# Designing a minibinder against PHD finger protein ALFIN-LIKE

The target is PHD finger protein ALFIN-LIKE, from Mesangiospermae.

Target sequence: MDGGAPYNPRTVEEVFRDFKGRRAGLIKALTTDVEEFYQQCDPEKENLCLYGFPSEQWEVNLPAEEVPPELPEPALGINFARDGMQEKDWLSLVAVHSDVWLLSVAFYFGARFGFDKTDSEGLGMIFNSLSLI

Starting binder sequence: MESLEELEEEFFREYYEFKRAFEELAEKLKRSKGNKGKSKKERRREITEFQARFASYLLRLAQLYEEAESEEERKLILRIAIVFIRSYRRIARQ

Here is the predicted structure of the unmutated complex.
């Protein structure tokens, strides 16, 4: 029975693994799966978000109900801009927002768990390595 | 070499300047949502600017975190980042 503890990273290594998994999912959306991702971001739908998961998967979905209240949210409504610019420019915009979301999640874990000095330096290295493009 | 007090003053000055600009843009978004005179394209450009400002500042906070020399600086940067992340979430849902 696991009713007392959610599945959250508790060490810098677990945070790094979580980050790399989410990043791998986002990379798939913006590279190998880009045609499917592009089609799912229909500008006529409600505001959509791009999520990356620790399982190296990505998802386009509505906000809030798909994210625990404590986690930061991705940029809302990326689909609204899709057809207002060239595909390459739009994908670059989404990549910047996805980098920012990954940073937000890493900041959230760092602040919540009170990493010691060694953990803080490791978290800094995660930030230093962050770039989808 | 800057003192910790000088770094804190720089962070808070940037924070208040960013916060003011961020809140002004949020008020524009709120007004344009109820104003049929504004084009859909103009409103979405304002939303994009709002998100770009958040992204720019969060990326700068990450850089400052990596460059920080003390645990106290890192804790301050984390505290500031969480305030921005929560503010962004609240405003973006308007």
């Amino acid at each position: 029975m696991d009713g007392g503890a959610p599945y959250n990273p508790r060490t810098v290594e677990e945070v790094f693994r979580d980050f790399k998994g989410r990043r791998a999912g986002l990379i798939k959306a913006l590279t190998t799966d880009v045609e499917e991702f592009y089609q799912q971001c229909d500008p006529e739908k409600e505001n959509l978000c791009l999520y990356g998961f620790p399982s190296e998967q990505w998802e386009v979905n509505l906000p809030a109900e798909e994210v625990p209240p404590e986690l930061p949210e991705p940029a809302l409504g990326i689909n609204f801009a899709r057809d207002g610019m060239q595909e390459k420019d739009w994908l670059s915009l989404v990549a910047v927002h996805s980098d920012v979301w990954l940073l937000s999640v890493a900041f959230y874990f760092g602040a919540r768990f009170g990493f010691d000095k060694t953990d803080s330096e490791g978290l800094g290295m995660i930030f230093n390595s962050l770039s989808l493009i | 070499m800057e003192s910790l007090e000088e770094l804190e003053e720089e962070f808070f000055r940037e924070y208040y300047e960013f916060k003011r600009a961020f809140e002004e843009l949020a008020e524009k978004l709120k007004r344009s949502k109820g104003n049929k005179g504004k084009s859909k394209k103009e409103r979405r450009r304002e939303i994009t600017e709002f998100q770009a400002r958040f992204a720019s500042y969060l990326l700068r906070l990450a850089q400052l975190y990596e460059e920080a020399e003390s645990e106290e600086e890192r804790k301050l940067i984390l505290r500031i980042a969480i305030v921005f992340i929560r503010s962004y979430r609240r405003i973006a849902r308007q």

Every structure and binding outcome described here is a computer prediction rather than a measurement.

Round 1. What does R93->K do at the end of the binder's helix 3? Prediction: affinity falls. R93 forms a salt bridge with target E73, whereas the lysine hydrogen bonds to the backbone of target E65. The positive charge survives but its pairing does not, which may explain the loss. The starting design remains the incumbent.

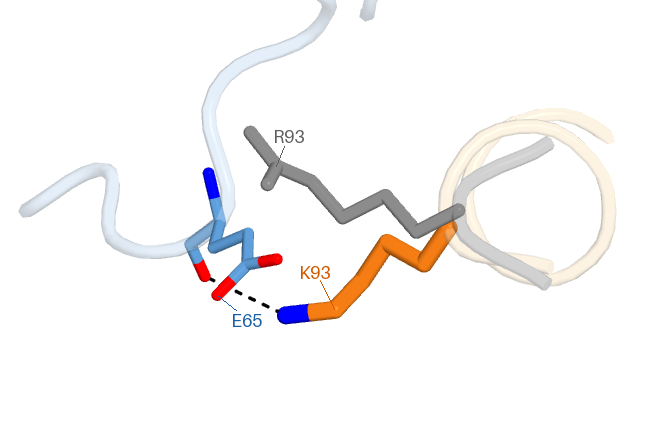
R93->K near target E65, with the old binder laid onto the new pose, the old side chain gray, the new one orange and target residues blue. Throughout, dashed lines are the polar contacts of just the one model drawn; the discussion ignores those that don't recur across predictions.

Round 2. How does E66->N fare in the binder's helix 2? Prediction: the modelled interface improves. The glutamate only rests against target N128, while the shorter, neutral asparagine hydrogen bonds to it. Pairing the two amides seems to outweigh a lost contact between binder A92 and target L76. N66 is carried forward.

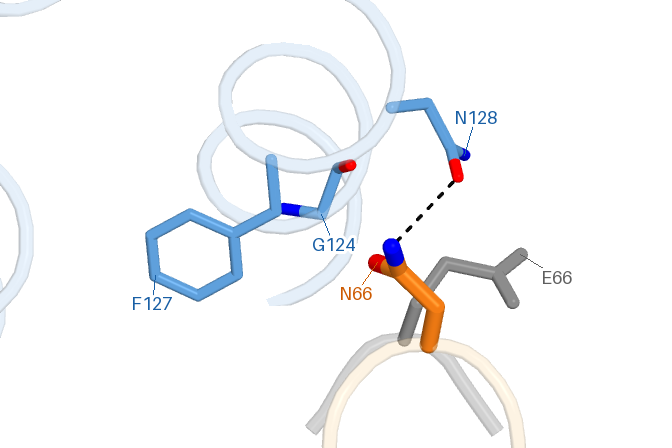
E66->N with target G124, F127 and N128.

Round 3. What happens when F54->L in helix 2 joins R74->Q, I82->V and R93->E in helix 3? Prediction: the design ranks far lower and is dropped. In the incumbent, F54 meets target V100, I82 meets Y108 and A111, and R93 bonds to E73 and the A64 backbone. Smaller hydrophobic side chains and a charge reversal beside an acidic loop could both hurt, but the variant's placement is too uncertain to assign blame.

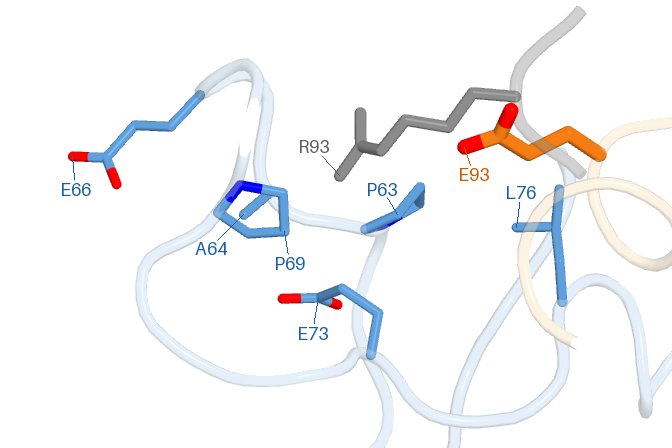
R93->E with target P63, A64, E66, P69, E73 and L76.

Round 4. What comes of shortening an amide in helix 2 with Q51->N? Prediction: affinity rises. Both residues hydrogen bond to the backbone of target L76. The difference appears nearby, where binder Y88 now leans on L76 and also bonds to its backbone, although binder L58 loses target S104. The shorter side chain may let this loop settle closer. N51 joins the incumbent.

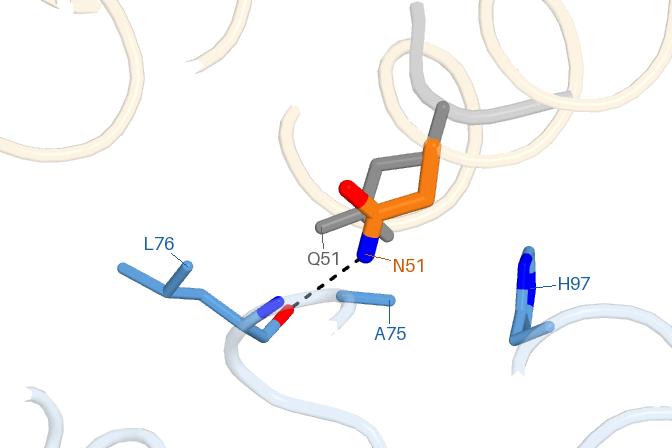
Q51->N with target A75, L76 and H97.

Round 5. How does the design respond to Y88->M in helix 3? Prediction: it is a poorer predicted binder. The tyrosine lies against target A75 and L76 and hydrogen bonds to the L76 backbone. Methionine has neither ring nor hydroxyl and makes no lasting contact, suggesting that the loop needs more than a flexible, greasy neighbour. Y88 stays.

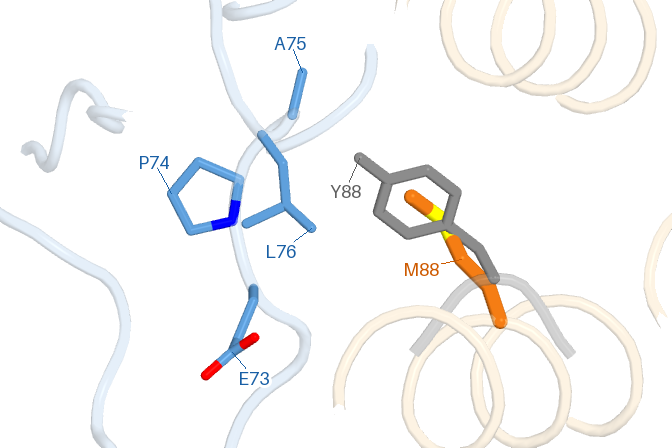
Y88->M with target E73, P74, A75 and L76.

Round 6. What about R93->L at the tip of helix 3? Prediction: the ranking is essentially unchanged. In this incumbent R93 only grazes target E73, so there is probably little to lose, and leucine finds a nonpolar contact with target P63 instead. The arginine is retained.

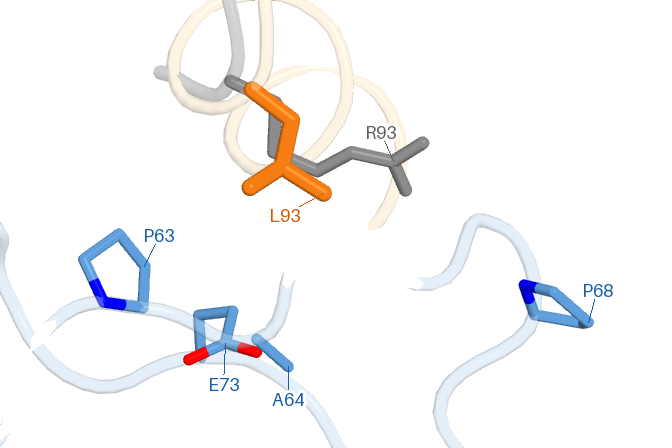
R93->L with target P63, A64, P68 and E73.

Round 7. How does R93->K behave now that N51 and N66 are present? Prediction: affinity holds about level, and the incumbent stands. Lysine exchanges the faint E73 contact for a hydrogen bond to the backbone of target A64, while binder L59 takes over from L58 against target L103. Unlike in round 1, there is no salt bridge to break, which may be why the same substitution is tolerated.

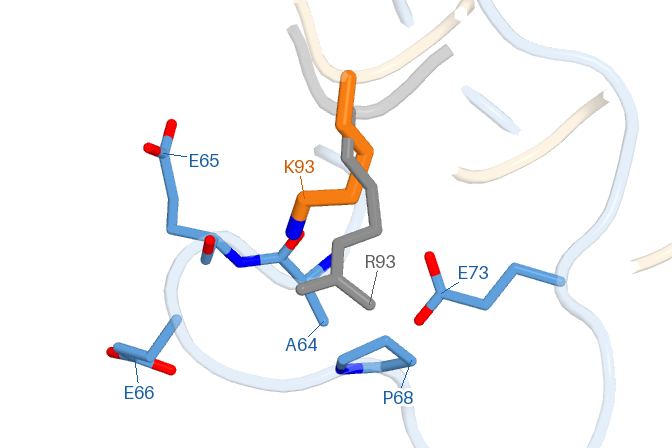
R93->K with target A64, E65, E66, P68 and E73.

Round 8. What does a hydroxyl do late in helix 3, with A92->S? Prediction: the design performs about the same in silico. Alanine sits against target L76, whereas serine only brushes L76 and E73 and finds no hydrogen bond. Either small side chain seems acceptable here, and A92 stays.

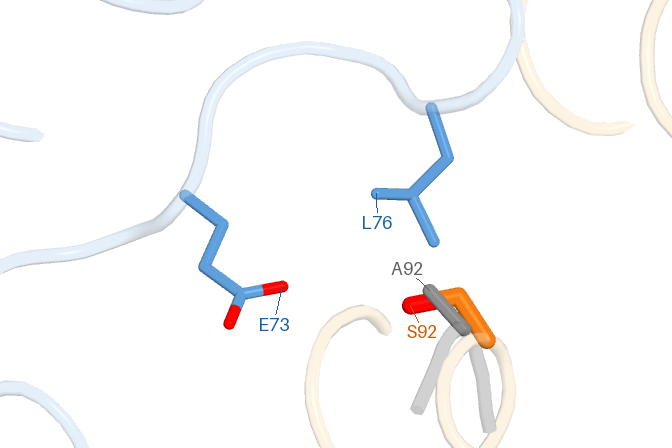
A92->S with target E73 and L76.

Round 9. Does moving a branch point in helix 2, with I47->L, matter? Prediction: the variant outperforms the incumbent in silico. Isoleucine contacts target F80, while leucine reaches both F80 and L76. Branching farther from the backbone apparently helps it span these hydrophobic residues, even as binder L58 loses target L103. L47 is carried forward.

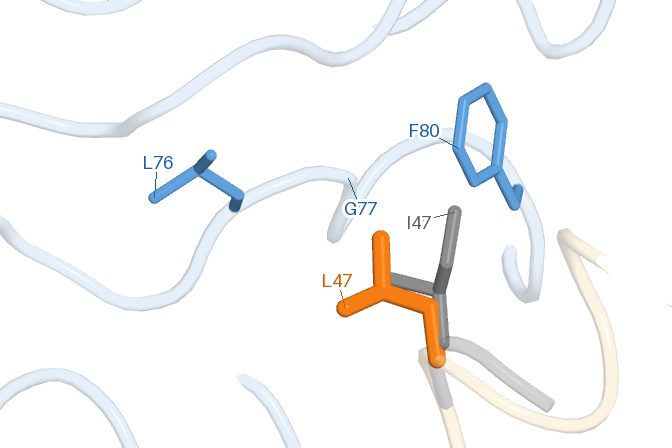
I47->L with target L76, G77 and F80.

Round 10. And the opposite exchange in helix 3, L78->I? Prediction: affinity is much the same. Isoleucine keeps the leucine's contacts with target F107 and A111 and adds G110, while binder I82 picks up F107. Both isomers seem to cover this patch adequately, so extra contacts need not mean a better design. The incumbent keeps L78.

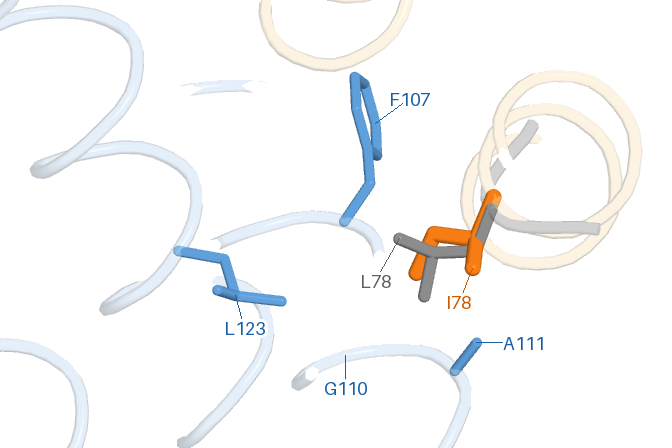
L78->I with target F107, G110, A111 and L123.

Round 11. What follows from placing an aromatic ring in helix 2 with T48->F? Prediction: the modelled interface deteriorates sharply. Threonine only skims target F80 and A81. Phenylalanine nestles among target I78, A81, M85, W90, L93, V94 and H97, but binder R44 loses its bonds to the P43 and K45 backbones, and binder L47 leaves F80. The ring appears to find its pocket by pulling the binder out of position. T48 stays.

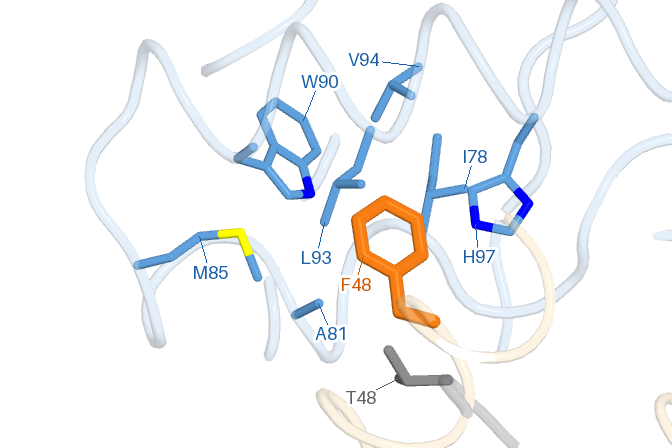
T48->F with target I78, A81, M85, W90, L93, V94 and H97.

Round 12. How does A62->Y in helix 2 combine with I85->V, Y88->M and R89->L in helix 3? Prediction: affinity falls steeply, and the set is discarded. No reliable arrangement emerges for the variant. In the incumbent, A62 fits against target L103, F107 and F127, where tyrosine might be too bulky. I85 meets target P72 and S104, and R89 meets P69 and E73. Y88->M already ranks lower alone, but each substitution's share here is unknown.

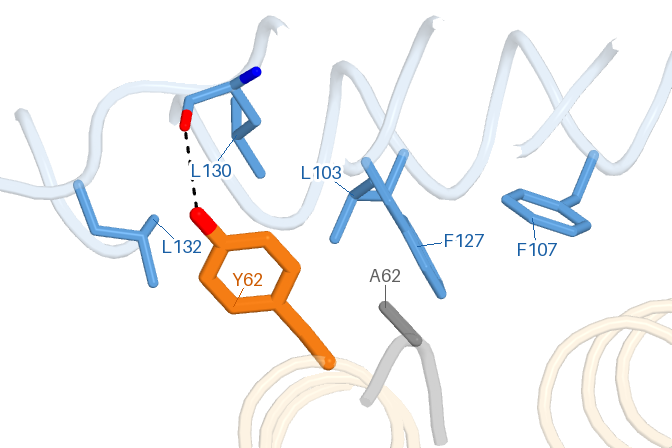
A62->Y with target L103, F107, F127, L130 and L132.

Round 13. What is the effect of R44->V, L47->F and F54->M in helix 2, plus I82->K in helix 3? Prediction: this is a much poorer predicted binder, and the incumbent stands. V44 touches target A81 but cannot make the arginine's hydrogen bonds to the P43 and K45 backbones. F47 loses target F80, M54 hardly reaches V100, and K82 leaves Y108 and A111 for the acidic E70. Binder N51 and Y88 both release target L76. The binder seems to shift broadly, with no single cause isolated.

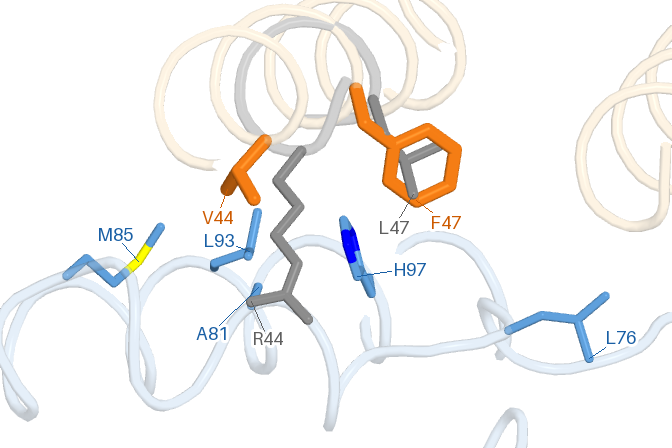
R44->V and L47->F with target L76, A81, M85, L93 and H97, the old binder laid onto the new pose.

Round 14. What happens in the middle of helix 2 with A55->V? Prediction: the design underperforms in silico. Alanine contacts target V100, and valine adds V96 and H97. The added contacts do not explain the decline, though a branched side chain may crowd the closely apposed helices, and valine is also a weaker helix former. A55 stays.

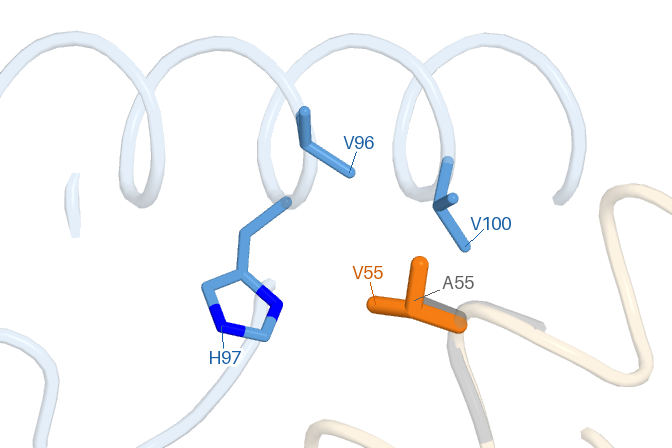
A55->V with target V96, H97 and V100.

Round 15. One turn along helix 2, how does L58->I do? Prediction: there is no real change in rank. Isoleucine keeps target V100 and F107 and adds L103, while binder Y65 gains F107. This hydrophobic surface appears to accept either shape, and the incumbent is unchanged.

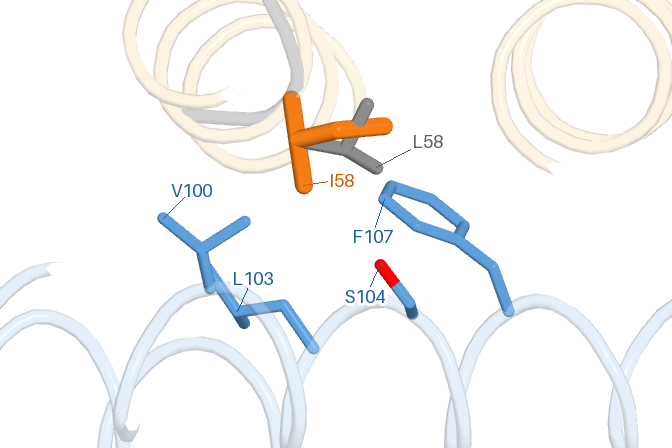
L58->I with target V100, L103, S104 and F107.

Round 16. What do R43->Y, L58->I and Q63->R in helix 2 do together with L78->I in helix 3? Prediction: the design ranks higher. Y43 hydrogen bonds to target N47, where the arginine had no stable partner, and position 63 engages the target with neither side chain. I58 trades target F107 for L103, I78 adds G110, and binder I77 gains F107. Since both isoleucines are neutral alone, the tyrosine's bond is a plausible contributor, but it is never tested separately. All four substitutions are carried forward.

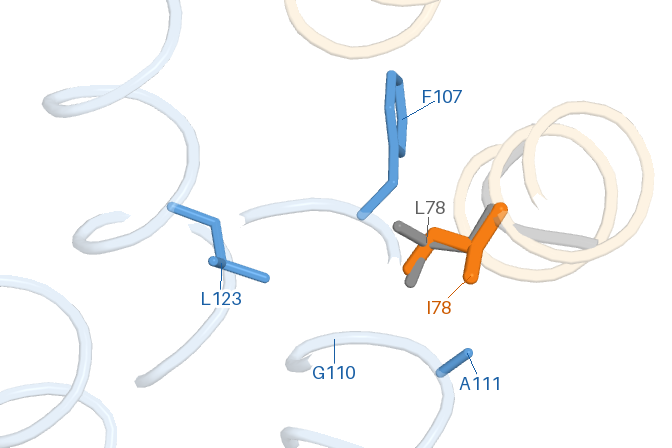
L78->I with target F107, G110, A111 and L123.

Round 17. Where do L47->I and A62->L in helix 2, with I77->A and R89->H in helix 3, leave the design? Prediction: it underperforms by a wide margin and is set aside. I47 loses target F80, L62 keeps F127 but loses L103 and F107, and A77 no longer reaches F107. H89 lies against target P69 and P72, giving up the arginine's bond to the E70 backbone. Binder A55 and L61 also lose target contacts, as though the larger residue at 62 props the helices apart, although any of the four could contribute.

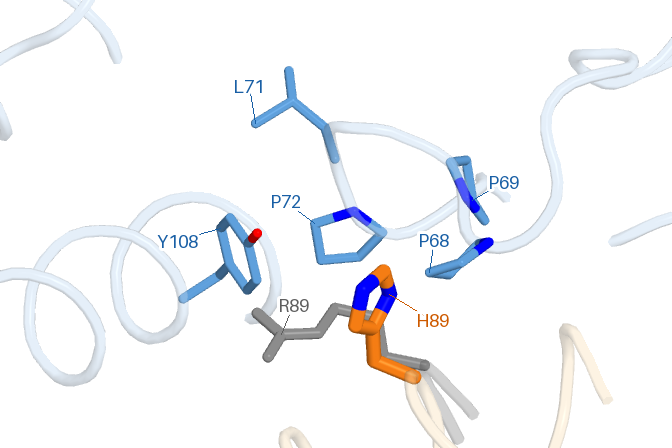
R89->H with target P68, P69, L71, P72 and Y108, the old binder laid onto the new pose.

Round 18. What does the nonpolar substitution N66->L do in helix 2? Prediction: affinity stays roughly level. Asparagine touches target F127 and hydrogen bonds to N128, whereas leucine rests against G124, F127 and N128. Broader nonpolar contact plausibly compensates for the missing bond. N66 is retained.

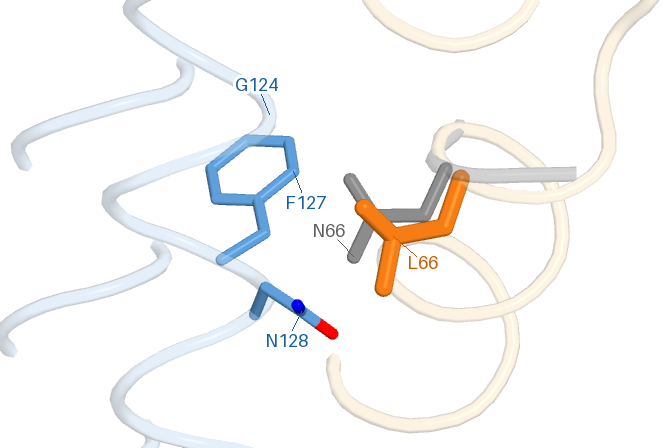
N66->L with target G124, F127 and N128.

The best design is the incumbent from round 16, carrying R43->Y, I47->L, Q51->N, L58->I, Q63->R, E66->N and L78->I. It ranks far higher than the starting design, and its interface is modelled with confidence.

Final binder sequence: MESLEELEEEFFREYYEFKRAFEELAEKLKRSKGNKGKSKKEYRRELTEFNARFASYILRLARLYNEAESEEERKLIIRIAIVFIRSYRRIARQ

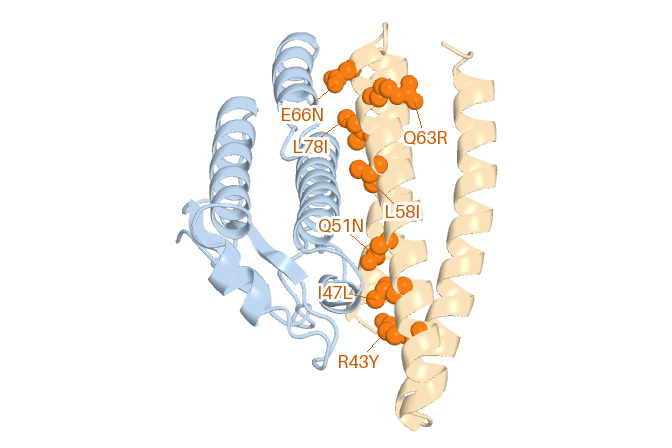
The whole final complex, with the target pale blue, the binder pale orange and side chains that differ from the start as orange spheres.

What does this target want from a binder? The predictions favor hydrophobic cover for the target helix bearing V100, L103, F107 and A111. Binder F54, I58, L59, L61, I77, I78, I82 and I85 supply it, with leucine or isoleucine serving at 58 and 78. Alanine is favored at 55 and probably at 62, although larger residues at 62 appear only alongside other changes. Near target F127 and N128, binder position 66 does best with a neutral residue, either asparagine or leucine.

Around target L76, the predictions favor leucine at binder position 47, reaching across to F80, and asparagine at 51 and tyrosine at 88 to bond with the loop's backbone. Binder Y43, R44 and R89 add hydrogen bonds to the target's loops, though their individual worth is untested. Positions 92 and 93 are more forgiving, the latter apparently only when it holds no salt bridge.

The predictions argue against phenylalanine at binder position 48, valine at 55 and methionine at 88. More broadly, they disfavor gaining contacts at the cost of the binder's existing hold on target L76, F80 and F107.